Student: Which surface of the target does this nanobody cover?

Tutor: It covers a patch of helix, strand and loop on the RQC P-site tRNA stabilizing factor from Eubacteriales, where hydrophobic side chains lie beside lysines and arginines. Every structure and binding effect here is computed, and none is measured.

Student: The target sequence is: MRLDKYLKISRLIKRRTVANDACDAGRVSVNGKPAKAHTAVSVGDVIRIAFGNNTVKVRVTEVKETMKKDEAREMYEVLTDEVEDHEEKTD

The starting nanobody is: EVQLVESGGGLVQPGGSLTLSCAASGFTLDDTLSAWYRQAPGKKRELVAFIIGDIRTYYMDSVKGRFTISRDNAKNSVYLQMNSLRAEDTAVYYCAAFDYALFSISWGQGTLVTVSS

Structure prediction before any mutation:
């Protein structure tokens, strides 16, 4: 599945066009590599999403092409040992 | 226009409870990462809790079991229920939301929580 579609279906980034732009801006990586919107996503992949001076890291647990509202939370797990709060050096 | 407005801070005794509220306008919280941060006098701002997609939450160790983050998408608001408050919880509490369209964190102005006898 394309990364931008996965981010939308999983509700990590609700709008596919915004998910595409986030990839192009370098805010999303897959398995430690900067990713493009068309990057393939498979179960077991680790996705990082930057927000300010923080990151969130998730492991893909399910990949579905269909939009089932109750299942979005089952598509990934948050890796709590990888949520870091880095001190921002900018004023 | 993106705006976050906090409320619910105040003076409370140790062991007491408060509910902080944060109302958002100009964007939809249900597709953001929403968070509460706090900053005590003379200390660095620290992440307290966050919620992703209204179903996944994270808490710093010192507040686990005492604080609960939740989001009401119909009211476009995020909440922090704080129970069993301690003096070390005294801080200015900030609502924050990561806006994916702007690639930035929006901050509220903060609400003061004082836990004192």
């Amino acid at each position: 599945m394309r990364l931008d579609k996965y981010l939308k279906i999983s509700r990590l980034i609700k709008r596919r066009t915004v998910a595409n732009d986030a990839c192009d801006a370098g805010r999303v990586s897959v398995n430690g590599k900067p990713a493009k919107a068309h990057t393939a996503v498979s179960v077991g992949d680790v996705i990082r999403i930057a927000f300010g001076n923080n990151t969130v890291k998730v492991r893909v647990t399910e990949v579905k092409e269909t939009m089932k509202k109750d299942e979005a939370r089952e598509m990934y797990e948050v890796l709590t040992d990888e949520v870091e709060d880095h001190e921002e050096k900018t004023d | 226009e993106v705006q976050l407005v906090e409320s619910g801070g105040g003076l409370v005794q140790p062991g007491g409870s408060l509910t902080l509220s944060c109302a958002a306008s100009g964007f939809t919280l249900d597709d953001t990462l929403s968070a509460w941060y706090r900053q005590a006098p003379g200390k660095k701002r620290e992440l307290v809790a966050f919620i992703i997609g209204d179903i996944r939450t994270y808490y710093m160790d010192s507040v686990k079991g005492r604080f609960t983050i939740s989001r009401d998408n119909a009211k476009n608001s995020v909440y922090l229920q704080m129970n069993s408050l301690r003096a070390e919880d005294t801080a200015v509490y900030y609502c924050a939301a990561f806006d994916y369209a702007l690639f930035s964190i929006s901050w509220g102005q903060g609400t003061l929580v004082t836990v004192s006898s």

How do they meet?

Tutor: Numbering runs sequentially along each chain, without an antibody scheme. Binder L33 and F98 rest against target F51, while binder I52 and Y100 cover target L12 and its neighbors. Binder D30 forms a salt bridge with target K14. Each candidate is made from, and compared with, the best design so far, called the parent.

Student: What does D31E+I55W+F98R+I105L do, across all three CDRs?

Tutor: It underperforms in silico. In the parent, these positions touch target K14, R73, F51 and G52, respectively. The candidate has no reliable pose, so its contacts are unknown. Arginine may be a poor partner for hydrophobic target F51, but no substitution can be singled out.

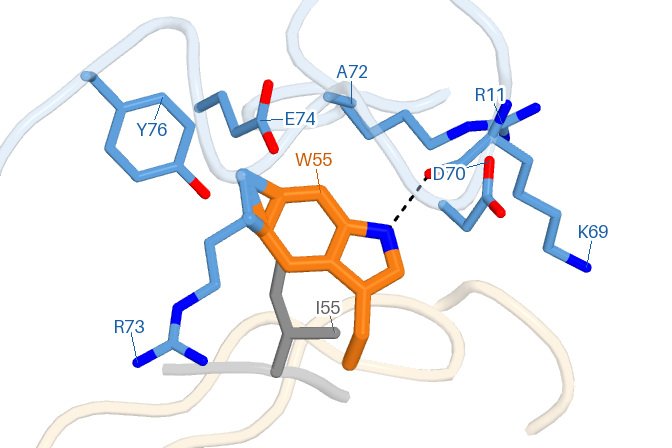
I55W is shown near target K69, R73 and Y76, with the old side chain gray, the new one orange and target residues blue. Throughout, dashed lines are the polar contacts of just the one model drawn; the text goes by what most predictions agree on, which may be fewer bonds.

Student: And D31P alone, in CDR1?

Tutor: Predicted affinity is lower. Binder D31 lies against target K14, and the model cannot place the proline variant with confidence. Proline removes a negative charge beside a basic loop and restricts the backbone, and either could matter.

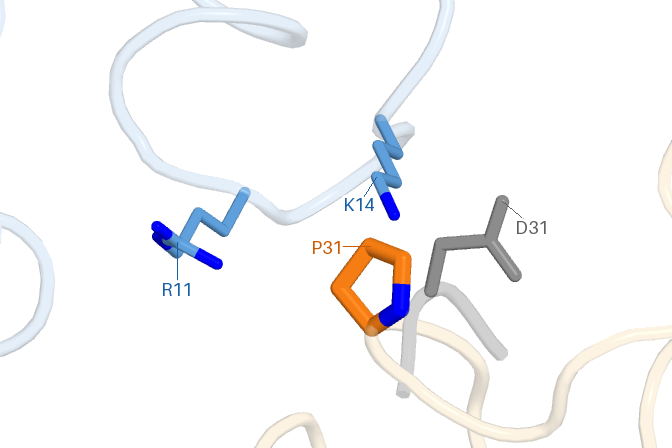
D31P is laid onto the parent's pose beside target R11 and K14.

Student: What about I55H+R56A+Y58N+F103L, in CDR2 and CDR3?

Tutor: It is predicted to bind better and becomes the parent. Binder H55 keeps the contact with target R73. Binder A56 still meets target Y76, though arginine's hydrogen bonds to the target backbone are gone, and binder N58 only grazes target T80, where tyrosine packed. Binder L103 touches target A25 instead of D21, A22 and R27.

The pose shifts, with binder D31 gaining a salt bridge to target R15 and binder L47 reaching target F51. Trimming long side chains may let the nanobody settle differently, but the credit belongs to the set.

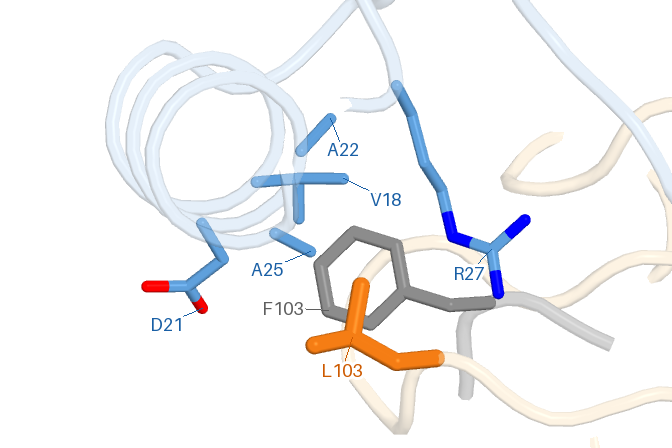
F103L is shown with target D21, A22, A25 and R27.

Student: How does F50T+D54F+A56P+I105S fare in those same loops?

Tutor: It is far less likely to bind, by the model, and yields no trustworthy pose. In the parent, binder F50 packs against target F51 and V56, binder D54 pairs with target R11 and K14, binder A56 meets target Y76, and binder I105 skims target G52. Removing both an aromatic ring and a complementary charge is plausibly costly.

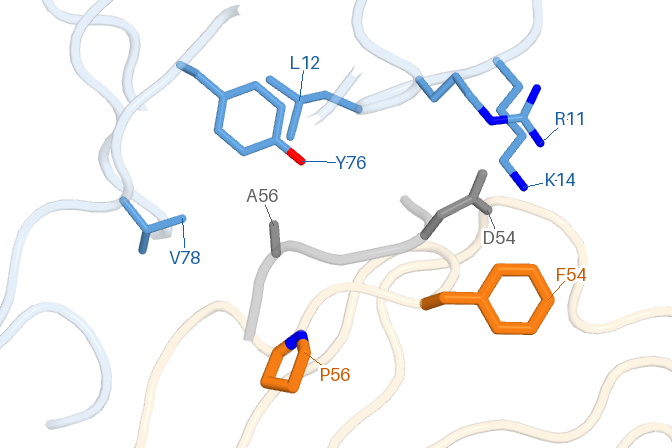
D54F and A56P are laid onto the parent's pose near target R11, K14 and Y76.

Student: What happens with I105V, in CDR3?

Tutor: Predicted binding is about unchanged, so the parent stays. Isoleucine only brushes target G52, and valine makes no lasting contact, suggesting that the extra carbon contributes little.

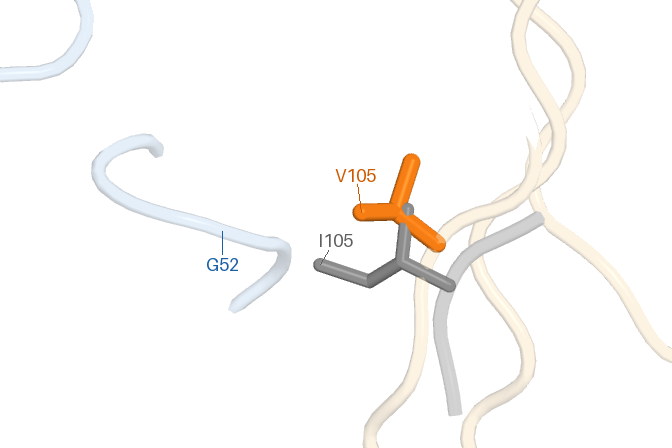
I105V is shown beside target G52.

Student: And G53R+A56E+A101L+L103G, in CDR2 and CDR3?

Tutor: That is predicted to impair binding. In the parent, binder G53 lightly touches target R11 and L12, binder A101 lies near target V18, and binder A56 and L103 meet target Y76 and A25. Arginine beside a basic loop could be unfavorable, as could losing the leucine, but the new pose is too uncertain to tell.

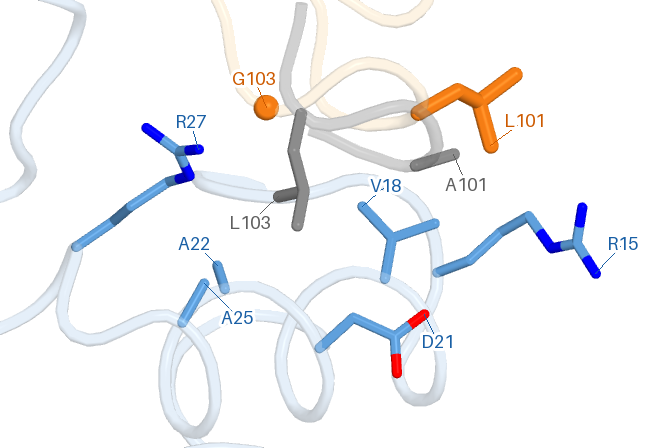
L103G and A101L are shown with target V18, D21, A25 and R27.

Student: What of D30E+G53V, in CDR1 and CDR2?

Tutor: It is predicted to bind worse, with no dependable pose. Binder D30 packs and pairs with target K14, and glutamate keeps the charge but changes its reach. Valine adds a branched side chain close to target R11 and L12. Either might disturb the fit.

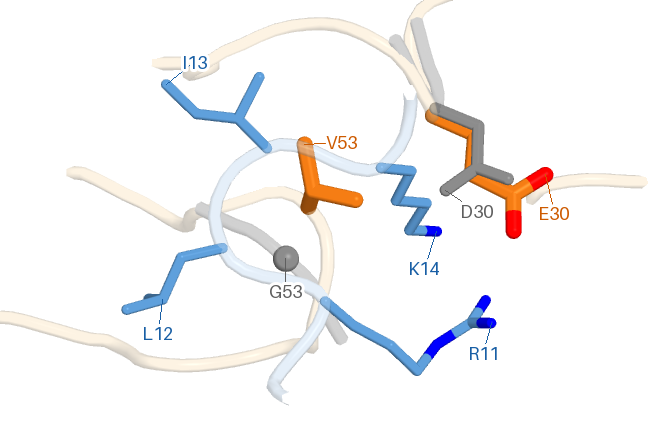
G53V and D30E are laid onto the parent's pose beside target R11, L12 and K14.

Student: How about L33I+L102S, in CDR1 and CDR3?

Tutor: This candidate outperforms the parent in silico, and both substitutions carry forward. Binder I33 keeps leucine's contact with target F51. Binder L102 had no steady partner, whereas S102 makes a backbone hydrogen bond with target R27. Binder Y100 regains target I13, although binder L47 and L103 lose packing. Serine may help position the loop, but its effect cannot be separated from isoleucine's.

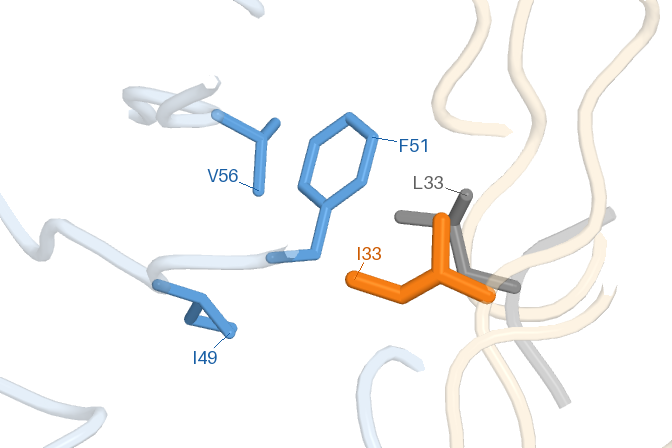
L33I is shown with target I49, F51 and V56.

Student: What does I105M do in CDR3?

Tutor: It lowers predicted affinity. Neither side chain holds a stable target contact here, yet the pose moves and binder F98 loses target G52. The effect may be indirect, with beta-branched isoleucine or valine supporting the loop better than flexible methionine.

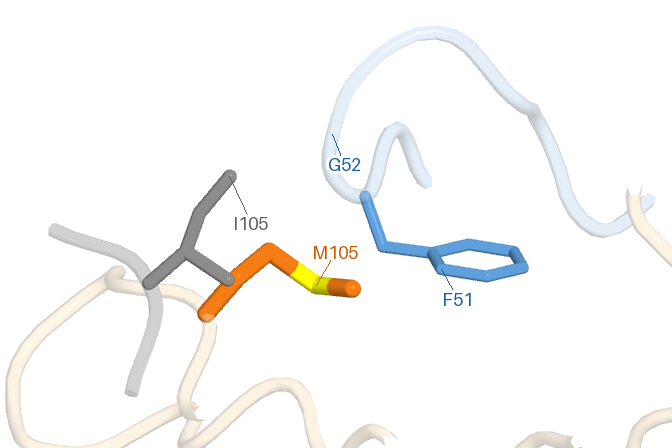
I105M is shown near target F51 and G52.

Student: And G53F, in CDR2?

Tutor: It underperforms in silico. Where glycine hardly reached the target, phenylalanine lies against target R11, L12, I13 and K14. However, the nanobody shifts, separating binder F50 from target F51 and binder I52 from target V56. The new contacts apparently fail to repay that loss of hydrophobic packing.

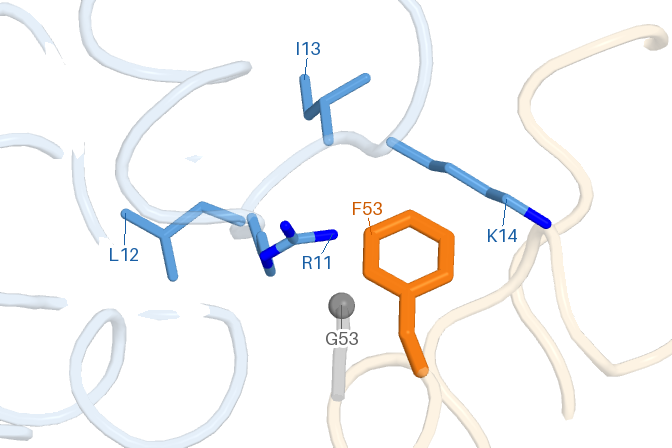
G53F is shown with target R11, L12, I13 and K14.

Student: What comes of Y100L, in CDR3?

Tutor: It is predicted to improve binding and joins the parent. Tyrosine touched target I13, V18, A22 and I49, and leucine keeps only I13. Meanwhile, binder D31 gains packing against target K14 and hydrogen bonds to the backbone of target K14 and R15. A smaller hydrophobic residue may let CDR1 sit more favorably.

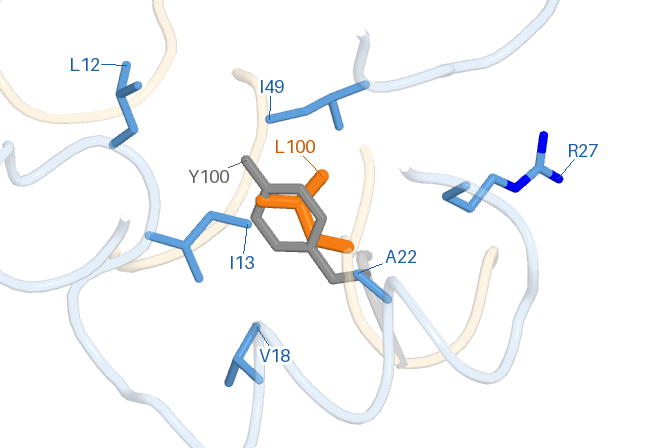
Y100L is shown among target I13, V18, A22 and I49.

Student: How does H55F+T57I+F98M+S102T compare, in CDR2 and CDR3?

Tutor: Predicted affinity is far lower. Binder F55 extends from target R73 onto K69 and A72. Binder I57 still skims target V78, binder M98 still meets target F51, and binder T102, like serine in this parent, has no steady contact. Elsewhere, binder I52 loses target L12, and binder D31 loses some of its hold on target K14 and R15. These contacts do not identify which substitution is responsible.

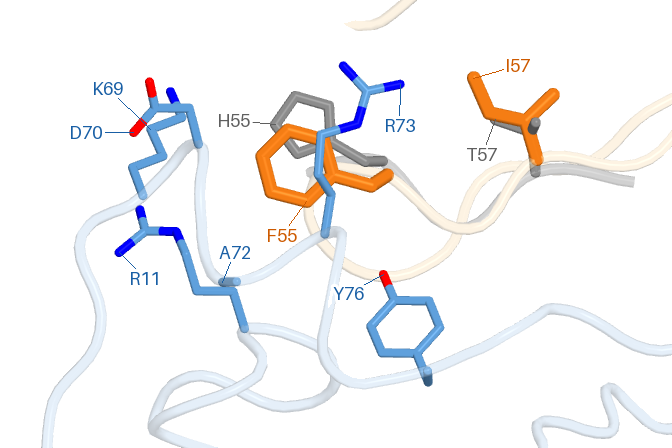
H55F and T57I are shown with target K69, A72, R73 and Y76.

Student: And I52V+H55I+F98M+A101D, in the same loops?

Tutor: The model finds it much less likely to bind and gives no convincing pose. In the parent, binder I52 covers target L12 and V56, while binder H55 and F98 meet target R73 and F51. Binder A101 rests on target V18 and D21, so aspartate there could be repelled, though the other substitutions may matter as much.

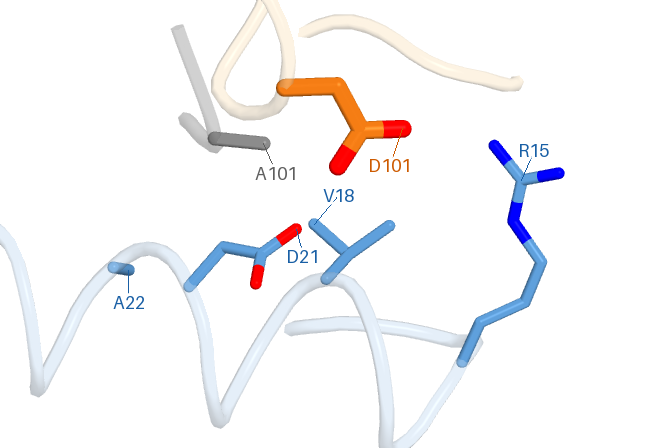
A101D is shown with target R15, V18, D21 and A22.

Student: What about F98Y alone, in CDR3?

Tutor: It roughly matches the parent in silico and is not kept. Tyrosine lies against target F51 as phenylalanine does, although binder L47 loses that contact. The added hydroxyl seems tolerated.

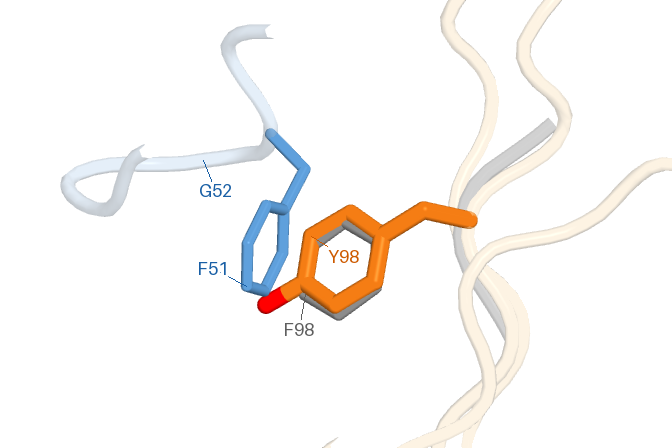
F98Y is shown beside target F51 and G52.

Student: And F98L?

Tutor: It is predicted to bind much worse. Leucine still touches target F51, and binder I52 even gains target I49, so the contacts alone do not explain the drop. Since tyrosine is tolerated, a reasonable inference is that this position needs a broad aromatic ring against target F51.

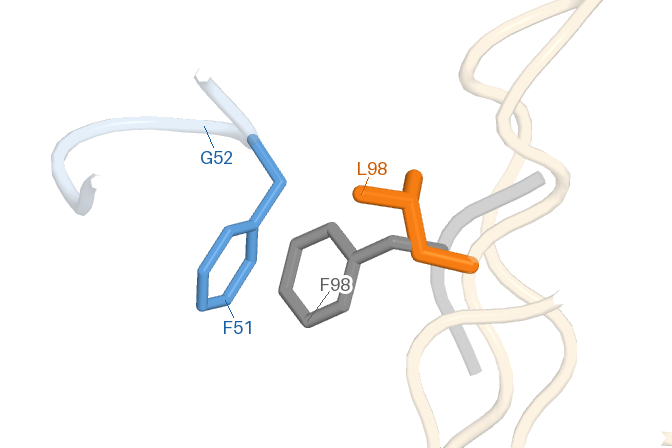
F98L is shown beside target F51 and G52.

Student: What does G53L do in CDR2?

Tutor: It underperforms by a wide margin in silico. Leucine packs against target R11, which glycine only grazed, but target K14 loses its salt bridge with binder D54 and its packing and hydrogen bond with binder D31. Every candidate replacing this glycine fares worse, suggesting that the loop needs its small size or backbone freedom.

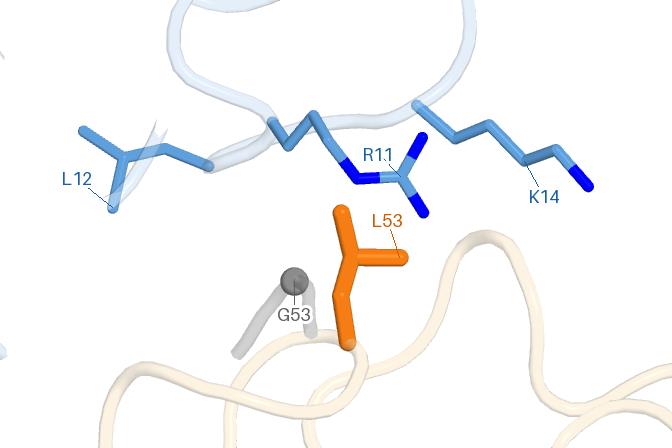
G53L is shown with target R11, L12 and K14.

Student: How does T57I fare by itself, in CDR2?

Tutor: Predicted affinity is higher, making this the parent. Both side chains scarcely touch target V78, so the benefit looks indirect. Binder I52 gains target I49, and binder D54 gains packing and a backbone-to-backbone hydrogen bond with target R11, while binder D31 gives up its hydrogen bonds to target K14 and R15. Isoleucine may steady CDR2. The earlier setback with T57I therefore probably arises from its companions or the combination.

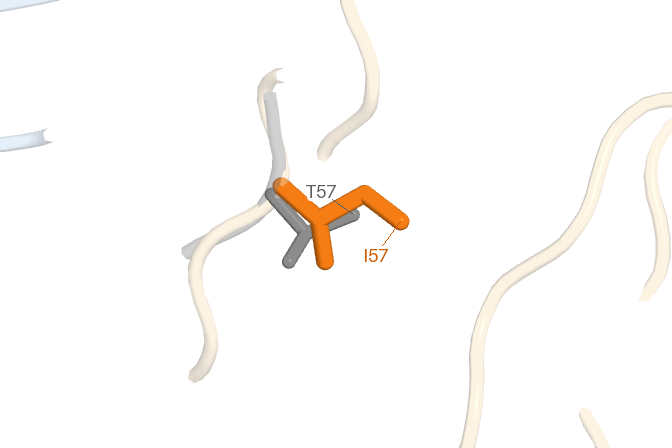
T57I is shown with no target residue close enough to be drawn.

Student: And A56L+F98V, in CDR2 and CDR3?

Tutor: It is predicted to impair binding greatly. Binder A56 had packing and a backbone hydrogen bond with target Y76, whereas leucine meets target L12, V56 and V78. Binder V98 keeps target F51 but loses G52, and binder I52 loses target L12 and I49. Leucine may crowd binder I52, although F98L suggests that losing the ring could be enough.

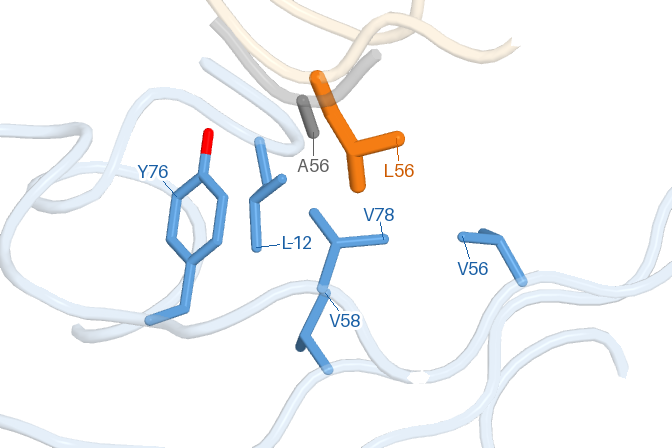
A56L is shown with target L12, V56, Y76 and V78.

Student: Which design is best overall?

Tutor: The one carrying L33I+I55H+R56A+T57I+Y58N+Y100L+L102S+F103L. It far outperforms the start in silico, and its interface is modelled with confidence. Its sequence is: EVQLVESGGGLVQPGGSLTLSCAASGFTLDDTISAWYRQAPGKKRELVAFIIGDHAINYMDSVKGRFTISRDNAKNSVYLQMNSLRAEDTAVYYCAAFDLASLSISWGQGTLVTVSS

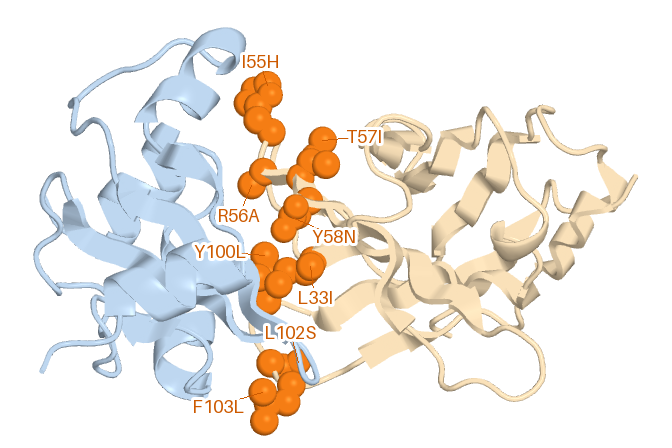
The whole final complex is shown with the target pale blue, the binder pale orange and side chains that differ from the start as orange spheres.

Student: What does this target want from a binder?

Tutor: The predictions favor a hydrophobic center with acidic residues along one edge. Binder I33, L47, F50 and F98 surround target F51, with phenylalanine or tyrosine preferred at binder position 98. Binder I52 covers target L12, I49 and V56, and at binder position 100 leucine is favored over tyrosine beside target I13. Binder D30, D31 and D54 supply the negative charge for target R11, K14 and R15.

Around the rim, the favored design uses modest side chains: binder H55 against target R73, binder A56 against target Y76 and binder A101 against target D21, with the CDR3 backbone hydrogen-bonding to target R27. These side chains are only changed in combinations, so their individual roles are less certain. Isoleucine is favored at binder position 57 despite little direct contact.

The predictions argue against replacing binder G53, removing the ring at 98, or placing proline at 31 or methionine at 105. They also disfavor added bulk that wins new contacts at the expense of the central packing or the existing salt bridges.